Reading a nanobody interface with a bacterial SnoaL 3 domain protein

The starting design is a nanobody modelled against a bacterial protein with a SnoaL 3 domain, of the NTF2 superfamily, with its long third binding loop supplying most of the interface.

Starting nanobody: QVQLVESGGGLVQPGGSLRLSCAASGFSFRFFAMNWVRQPPGKGLEWVSGISPGGFETTYADSVEGRFTIIRDNDKKMVYLQMTSLKTEDTAVYYCARENSSVFFDDEPIMDVEGQGTQVTVSS

Target: MRWLICLVGLLCHSALATEKEAVDNVISNLHKFAAQANYASYFAQYDEEAIFIGTDASETWTLEEFKNYAKPVFDRGSGWTYKSRERHIYFSPNKDVAWFDELLDNASLGLTRGTGVLIKTEGGWKFTQYHLTIPIPNELAKTLTSQIKTFSAGNKKPVE

This is the structural model for those sequences.
């Protein structure tokens, strides 16, 4: 009885560590394939119903919209590079949904934050959402929001 | 398949007007900035004008500002260039080009020239 409980505990711990490693690899592979300009492998990480959300408020793309938007970047062979600084992965009780947050270093934007959701499919873990944002230091927030308000008023942009 | 089809060029006298059209298909037009670029005889491509994905921001080369107007219609997937006060220096093949302007990509924006262009000739 007591050693059976320990064996079940070890199996549960190993299964959770395996799923966390699997999700961690999918997220890391996404960034790797983007940096390699590998269109096919990059988009293979997504479920077909996935949503990609960029930094601009207007940038909410279906997978097909994002494929079409990104294809010229991949075709020129450069891709893009985000290097993970730290990452946290969480699971639903049934281990069929995962969500994460990560801090990423990017040469052009500096510090960014990626968040998203993955679902477990027969083909492995797939993204159903990825969102990239530029985190704003609290010390700069008033200055930046004032600039954004001025920019928005001067340009007659619609609310998106 | 991405297509950009330019039309509306022609022969016009100095001081005249033309309206160029660009019909887009095969991509999600509303997410791309659009540009007009031109190639004068014996020269490379030069940028003429740009318009943001929503149509709210327009930009112009110094040589055409005040004379040319860029317009887009996202419902019809069309870009226009209204040209007035045309000069002989405006003689060129004109192309429309889509632009990936999102900052998510850490490279310079890509302008794709896909069409055959439309010839504008300003001559007395």
């Amino acid at each position: 009885m007591r050693w059976l409980i320990c064996l079940v505990g070890l199996l549960c711990h190993s299964a959770l560590a395996t799923e966390k490693e699997a999700v961690d690899n999918v997220i890391s592979n996404l960034h790797k394939f983007a940096a390699q300009a590998n269109y096919a492998s990059y988009f293979a990480q997504y479920d077909e119903e996935a949503i990609f959300i960029g930094t601009d408020a207007s940038e909410t793309w279906t997978l097909e919209e994002f494929k079409n938007y990104a294809k010229p970047v991949f075709d020129r062979g450069s891709g893009w590079t985000y290097k993970s600084r730290e990452r946290h992965i969480y699971f639903s009780p049934n281990k069929d949904v995962a969500w994460f947050d990560e801090l990423l270093d990017n040469a052009s934007l500096g510090l960014t934050r990626g968040t998203g959701v993955l679902i477990k499919t027969e083909g492995g873990w797939k993204f159903t959402q990825y969102h990239l944002t530029i985190p704003i230091p609290n010390e700069l927030a008033k200055t930046l929001t004032s600039q954004i308000k001025t920019f928005s008023a001067g340009n007659k942009k619609p609310v998106e | 398949q991405v297509q950009l089809v330019e039309s509306g060029g022609g022969l016009v006298q100095p001081g005249g007007s033309l309206r160029l059209s660009c019909a887009a298909s095969g991509f999600s037009f509303r997410f791309f900035a659009m540009n007009w670029v031109r190639q004068p005889p014996g020269k490379g491509l030069e940028w003429v004008s740009g318009i943001s994905p929503g149509g709210f921001e327009t930009t112009y080369a110094d040589s055409v500002e005040g004379r040319f107007t860029i317009i887009r219609d996202n419902d019809k997937k069309m870009v226009y260039l209204q040209m007035t006060s045309l000069k002989t220096e405006d003689t060129a093949v004109y192309y429309c080009a889509r632009e990936n302007s999102s900052v998510f990509f850490d490279d310079e924006p890509i302008m794709d020239v896909e069409g055959q262009g439309t010839q504008v000739t300003v001559s007395s």

Numbering is sequential along each chain and follows no antibody scheme. Binder F104 sits among target F52, W80, Y82 and L132, while binder F105 lies between target W80 and the helical residues F66, Y69, A70 and V73. Binder F31, F32 and N100 through S102 gather around target Y69. All structures here, and every gain, loss or tie, are estimated by computation rather than measured. Each mutant is compared with the parent sequence, the best design up to that point.

1. What do S102->H and D107->Y do to the nanobody? Prediction: computed binding goes down sharply. In the parent sequence, S102 hydrogen-bonds to target E59 and Y69, and D107 to target S78. Bulky rings may not fit where these short polar groups sit, but the mutant cannot be placed reliably, so its contacts are unknown.

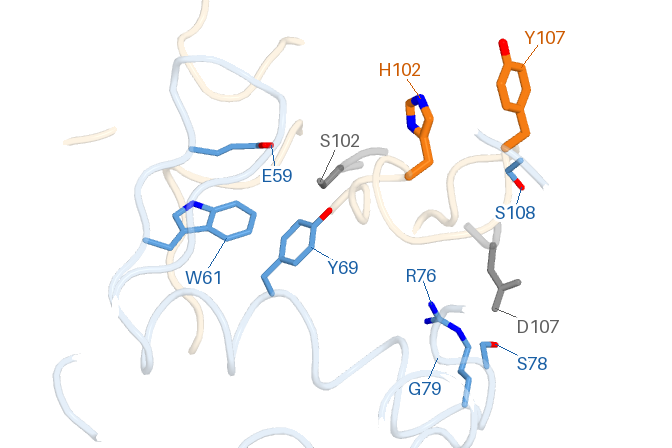
S102->H and D107->Y, with old side chains gray, new ones orange, and target residues including E59, Y69 and S78 blue. In every panel, a dashed line is a polar contact in that particular model; the text goes by what most predictions agree on, which may be fewer bonds.

2. How does F31->N fare alongside F104->Y? Prediction: the mutant is expected to be a much weaker binder. No dependable bound structure emerges. Asparagine removes the ring that rests against target W61, E65 and Y69, while tyrosine adds a hydroxyl in the largely nonpolar pocket around target F52 and L132. Either could be costly.

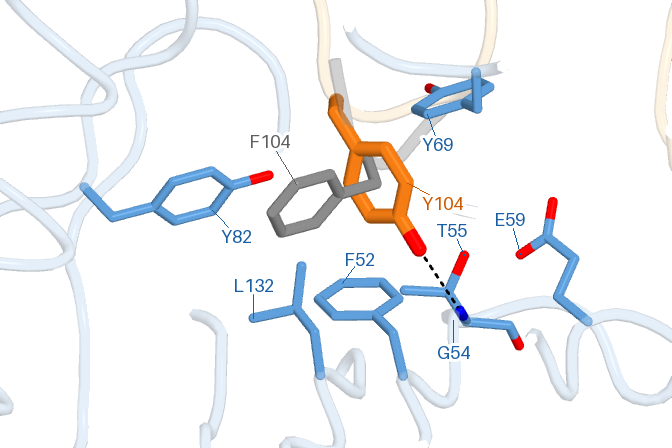
F104->Y beside target F52, Y82 and L132.

3. What follows from G54->R with D106->G? Prediction: this mutant scores above the parent sequence and replaces it. Binder position 54, previously without a lasting contact, now forms a salt bridge with target D56 and touches S58. G106 gives up the aspartate's packing against target W80 and its hydrogen bonds to T81, N106 and S108. The new charge pair or a more flexible loop may outweigh those losses.

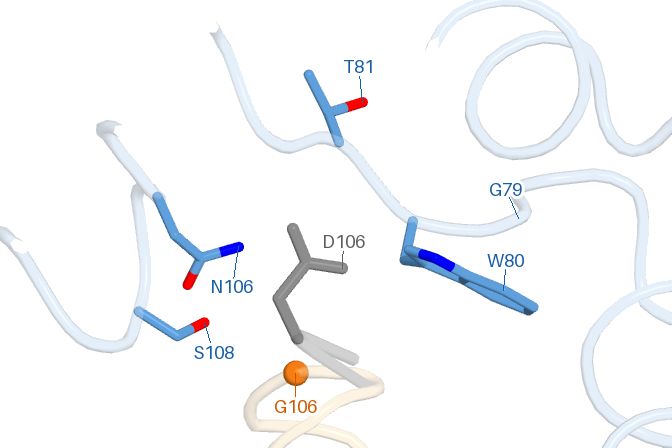
D106->G near target W80, T81, N106 and S108.

4. Do F32->W and S102->N help or hurt? Prediction: they are predicted to destabilize the complex greatly. W32 keeps target Y69 and also reaches P72, N102 retains the serine's hydrogen bonds, and binder D107 stops packing against target S108. These modest shifts do not explain so large a drop.

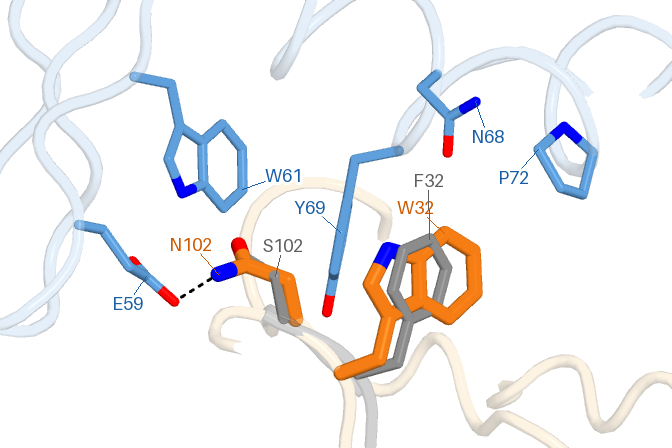
S102->N and F32->W with target E59, Y69 and P72.

5. What about R98->K together with F105->H? Prediction: the mutant scores far below the parent sequence. Its position on the target is uncertain. R98 only grazes target N68 and P72, whereas F105 nestles among target F66, Y69, A70, V73 and W80. A polar histidine in that greasy patch is the likelier cause.

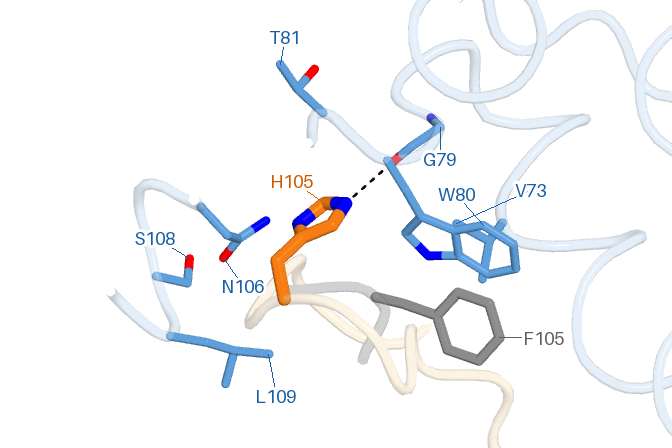
F105->H near target V73, W80 and L109.

6. What happens when F31->I, F32->V and F104->I exchange rings for branched side chains? Prediction: computed binding goes down steeply. I31 and V32 keep the same target neighbours. I104 retains target F52 and L132 and gains W61, but no longer packs against W80 or Y82, suggesting a poorly filled pocket. Binder R54 also loses its salt bridge.

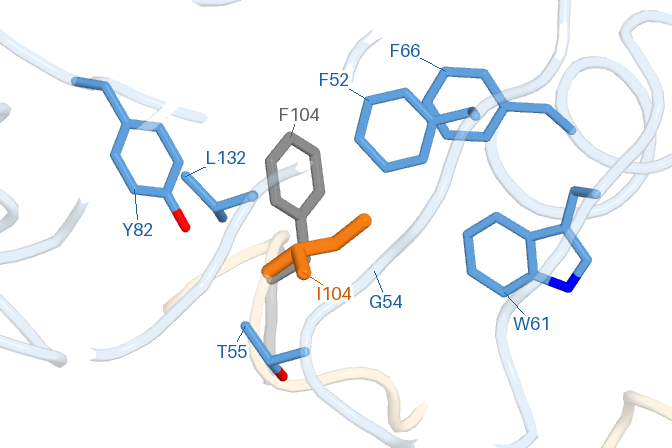
F104->I among target F52, W61, Y82 and L132.

7. Where do F31->H and D107->E leave the design? Prediction: it is expected to be a weaker binder. H31 still meets target W61, E65 and Y69, though with a more polar ring. The longer E107 loses the aspartate's hydrogen bonds to target S108, and binder E108 loses its backbone bond to target R76. Either substitution could be responsible.

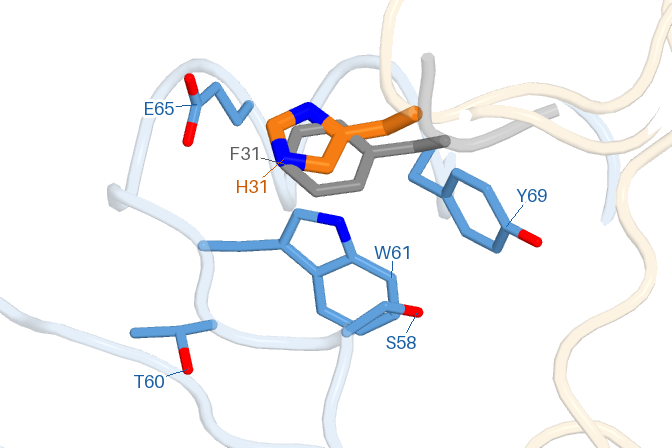
F31->H against target W61, E65 and Y69.

8. How does the complex respond to F32->Y and D107->G? Prediction: computed binding goes up, and both substitutions join the parent sequence. Y32 stays against target Y69, and binder F31 gains a backbone hydrogen bond to that residue. G107 only brushes target S108, so the aspartate's hydrogen bonds there appear dispensable. Glycine may let the loop settle, although its effect cannot be separated from the tyrosine's.

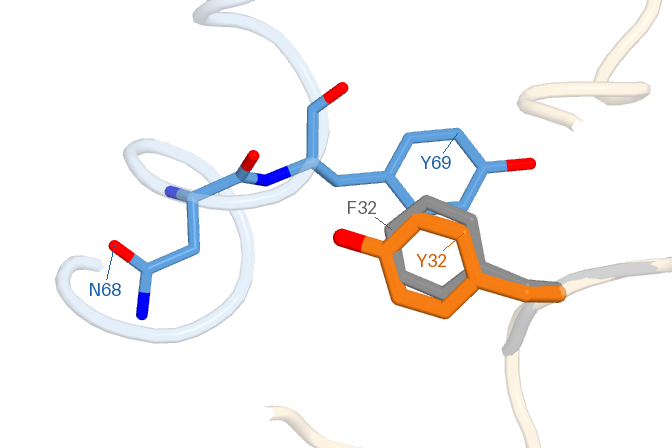
F32->Y beside target N68 and Y69.

9. What is the effect of R98->E, F105->M and D112->N? Prediction: the mutant scores about level with the parent sequence, which is kept. Binder positions 98 and 112 have little or no target contact before or after. M105 preserves the ring's contacts and adds target W61, while binder F104 trades packing against target Y82 for G54, W61 and F66. A flexible hydrophobic chain seems acceptable at 105.

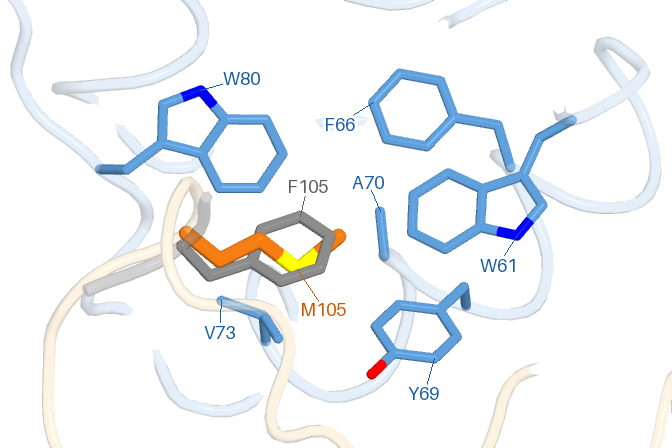
F105->M with target W61, F66, Y69, V73 and W80.

10. And if F105->M comes with F56->M and N100->V? Prediction: the trio is predicted to stabilize the complex and is carried forward. M56 keeps target F151 and exchanges N155 for S152. V100 loses a hydrogen bond to the backbone of target Y69 but offers that residue a nonpolar surface, and M105 covers the same patch as the phenylalanine. The previous tie hints that position 56 or 100 supplies the gain, but neither is tested alone.

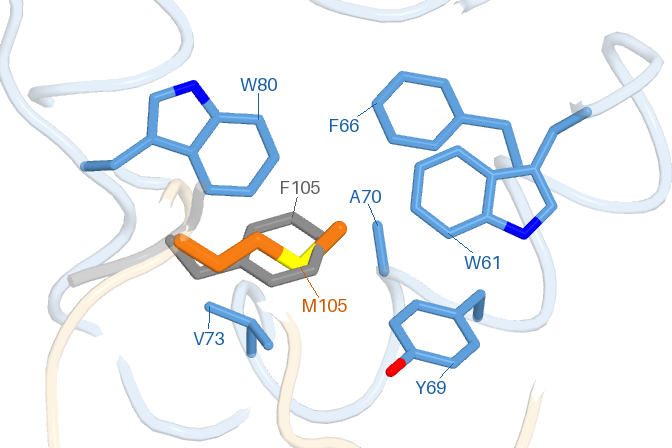
F105->M among target F66, Y69, A70, V73 and W80.

11. What comes of Y32->H plus M56->I? Prediction: a much weaker binder is expected. H32 remains on target Y69, I56 touches target F151 and N155, and binder S28 loses a hydrogen bond to target E65. Histidine's polarity or isoleucine's branching may fit less well, though the contacts offer no clear explanation.

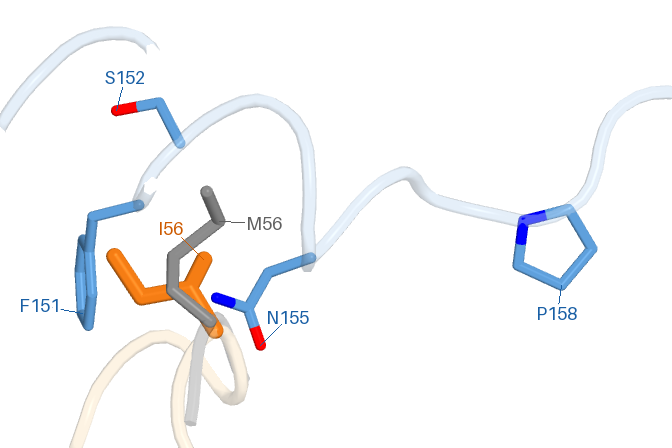
M56->I near target F151, S152 and N155.

12. How do S28->W and G55->F compare with the small residues they replace? Prediction: the mutant scores far below the parent sequence. Both rings find partners, W28 at target E64 and N68, and F55 at target A57 and S58. However, the serine's hydrogen bond to target E65 disappears, binder F31 leaves target Y69, and binder M56 leaves target F151 and S152. The added bulk seems to displace existing contacts.

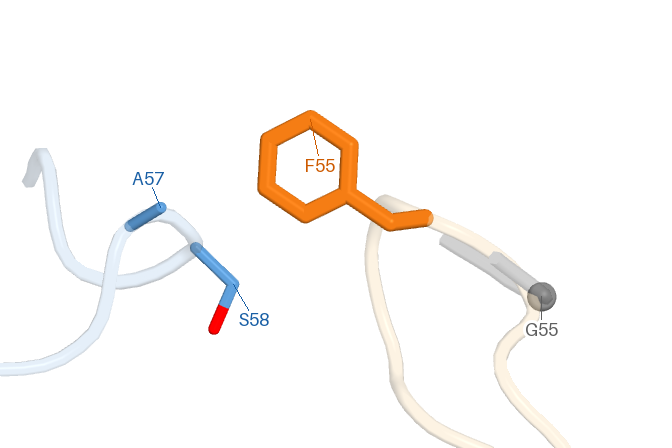
G55->F by target A57 and S58, with the old binder laid onto the new pose.

13. What do R54->G and G107->D do together? Prediction: they are predicted to destabilize the complex severely. In the parent sequence, R54 rests against target S58 and G107 lies at the edge of target R76; the mutant has no trustworthy placement. Both substitutions restore starting residues, so at least one of R54 and G107 appears to matter despite their light contacts.

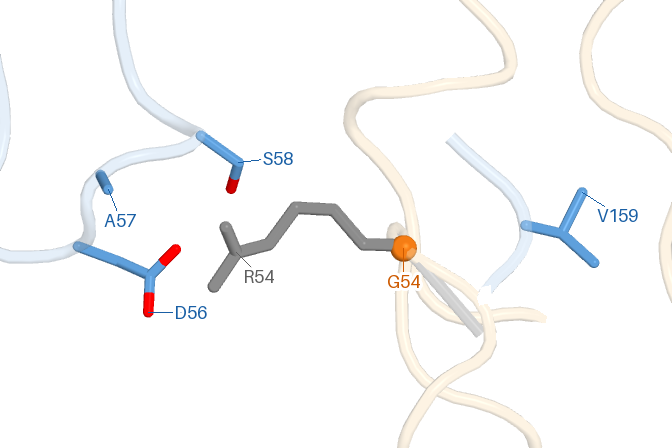
R54->G near target D56, A57 and S58, with the mutant laid onto the earlier design's pose.

14. How does the combination E57->Q, S102->R and F104->I perform? Prediction: computed binding goes down by a wide margin. The new contacts cannot be assigned with confidence. E57 has no steady partner to lose. Arginine could in principle pair with target E59, but may be too long for the serine's niche, and isoleucine removes the ring seated among target F52, W61, F66, W80 and L132.

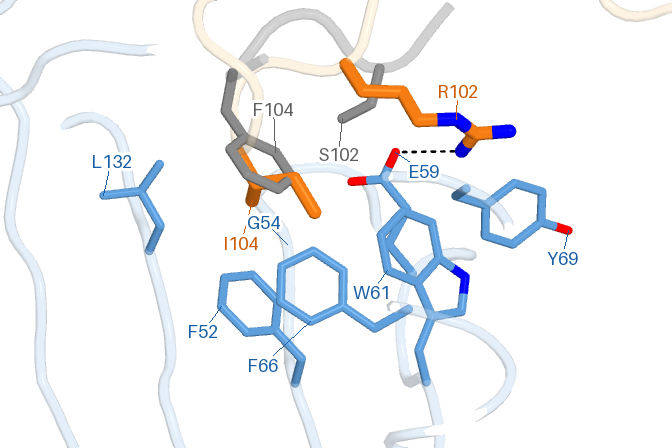
F104->I and S102->R with target F52, E59, W61, Y69 and L132.

15. What results from S28->F with F31->W? Prediction: the mutant is expected to be a far weaker binder. F28 trades the hydrogen bond to target E65 for packing along E64, E65 and N68. W31 makes its own hydrogen bond to target E65 but loses Y69, and binder M56 parts from target F151 and S152. As in mutant 12, larger rings may shift the whole nanobody.

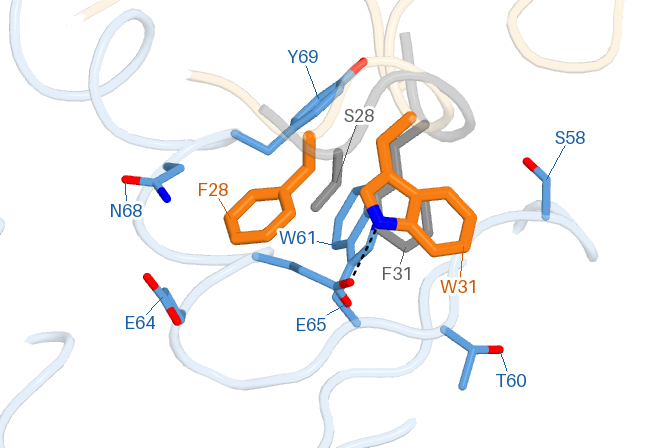
F31->W and S28->F beside target W61, E64, E65, N68 and Y69.

The best design overall is mutant 10, which differs from the start by F32->Y, G54->R, F56->M, N100->V, F105->M, D106->G and D107->G. It scores far above the starting design, and its interface is predicted with moderate confidence.

Final nanobody: QVQLVESGGGLVQPGGSLRLSCAASGFSFRFYAMNWVRQPPGKGLEWVSGISPRGMETTYADSVEGRFTIIRDNDKKMVYLQMTSLKTEDTAVYYCAREVSSVFMGGEPIMDVEGQGTQVTVSS

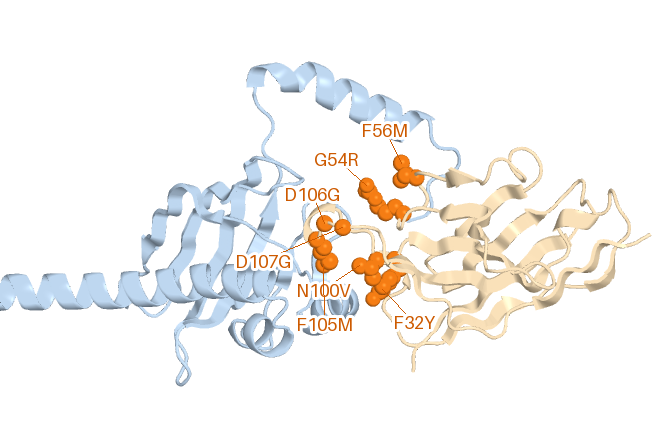
The whole final complex, with the target pale blue, the binder pale orange and side chains that differ from the start as orange spheres.

For this target, the predictions favor a hydrophobic centre: phenylalanine at binder 104 in the pocket of target F52, W61, F66, W80 and L132, and methionine or phenylalanine at 105 against the neighbouring helix. Around target Y69 they favor binder F31, tyrosine or phenylalanine at 32, valine at 100, and a small serine at 102 that hydrogen-bonds to target E59. At the rim, the preferred combination has binder S28 bonded to target E65, R54 beside target S58, M56 on target F151, and glycines at binder 106 and 107.

The predictions disfavor bulky residues at binder 28, 55 and 102, histidine at 31, 32 or 105, tryptophan at 31 or 32, and tyrosine or isoleucine at 104. Because every mutant combines substitutions, each of these single-position preferences remains an inference.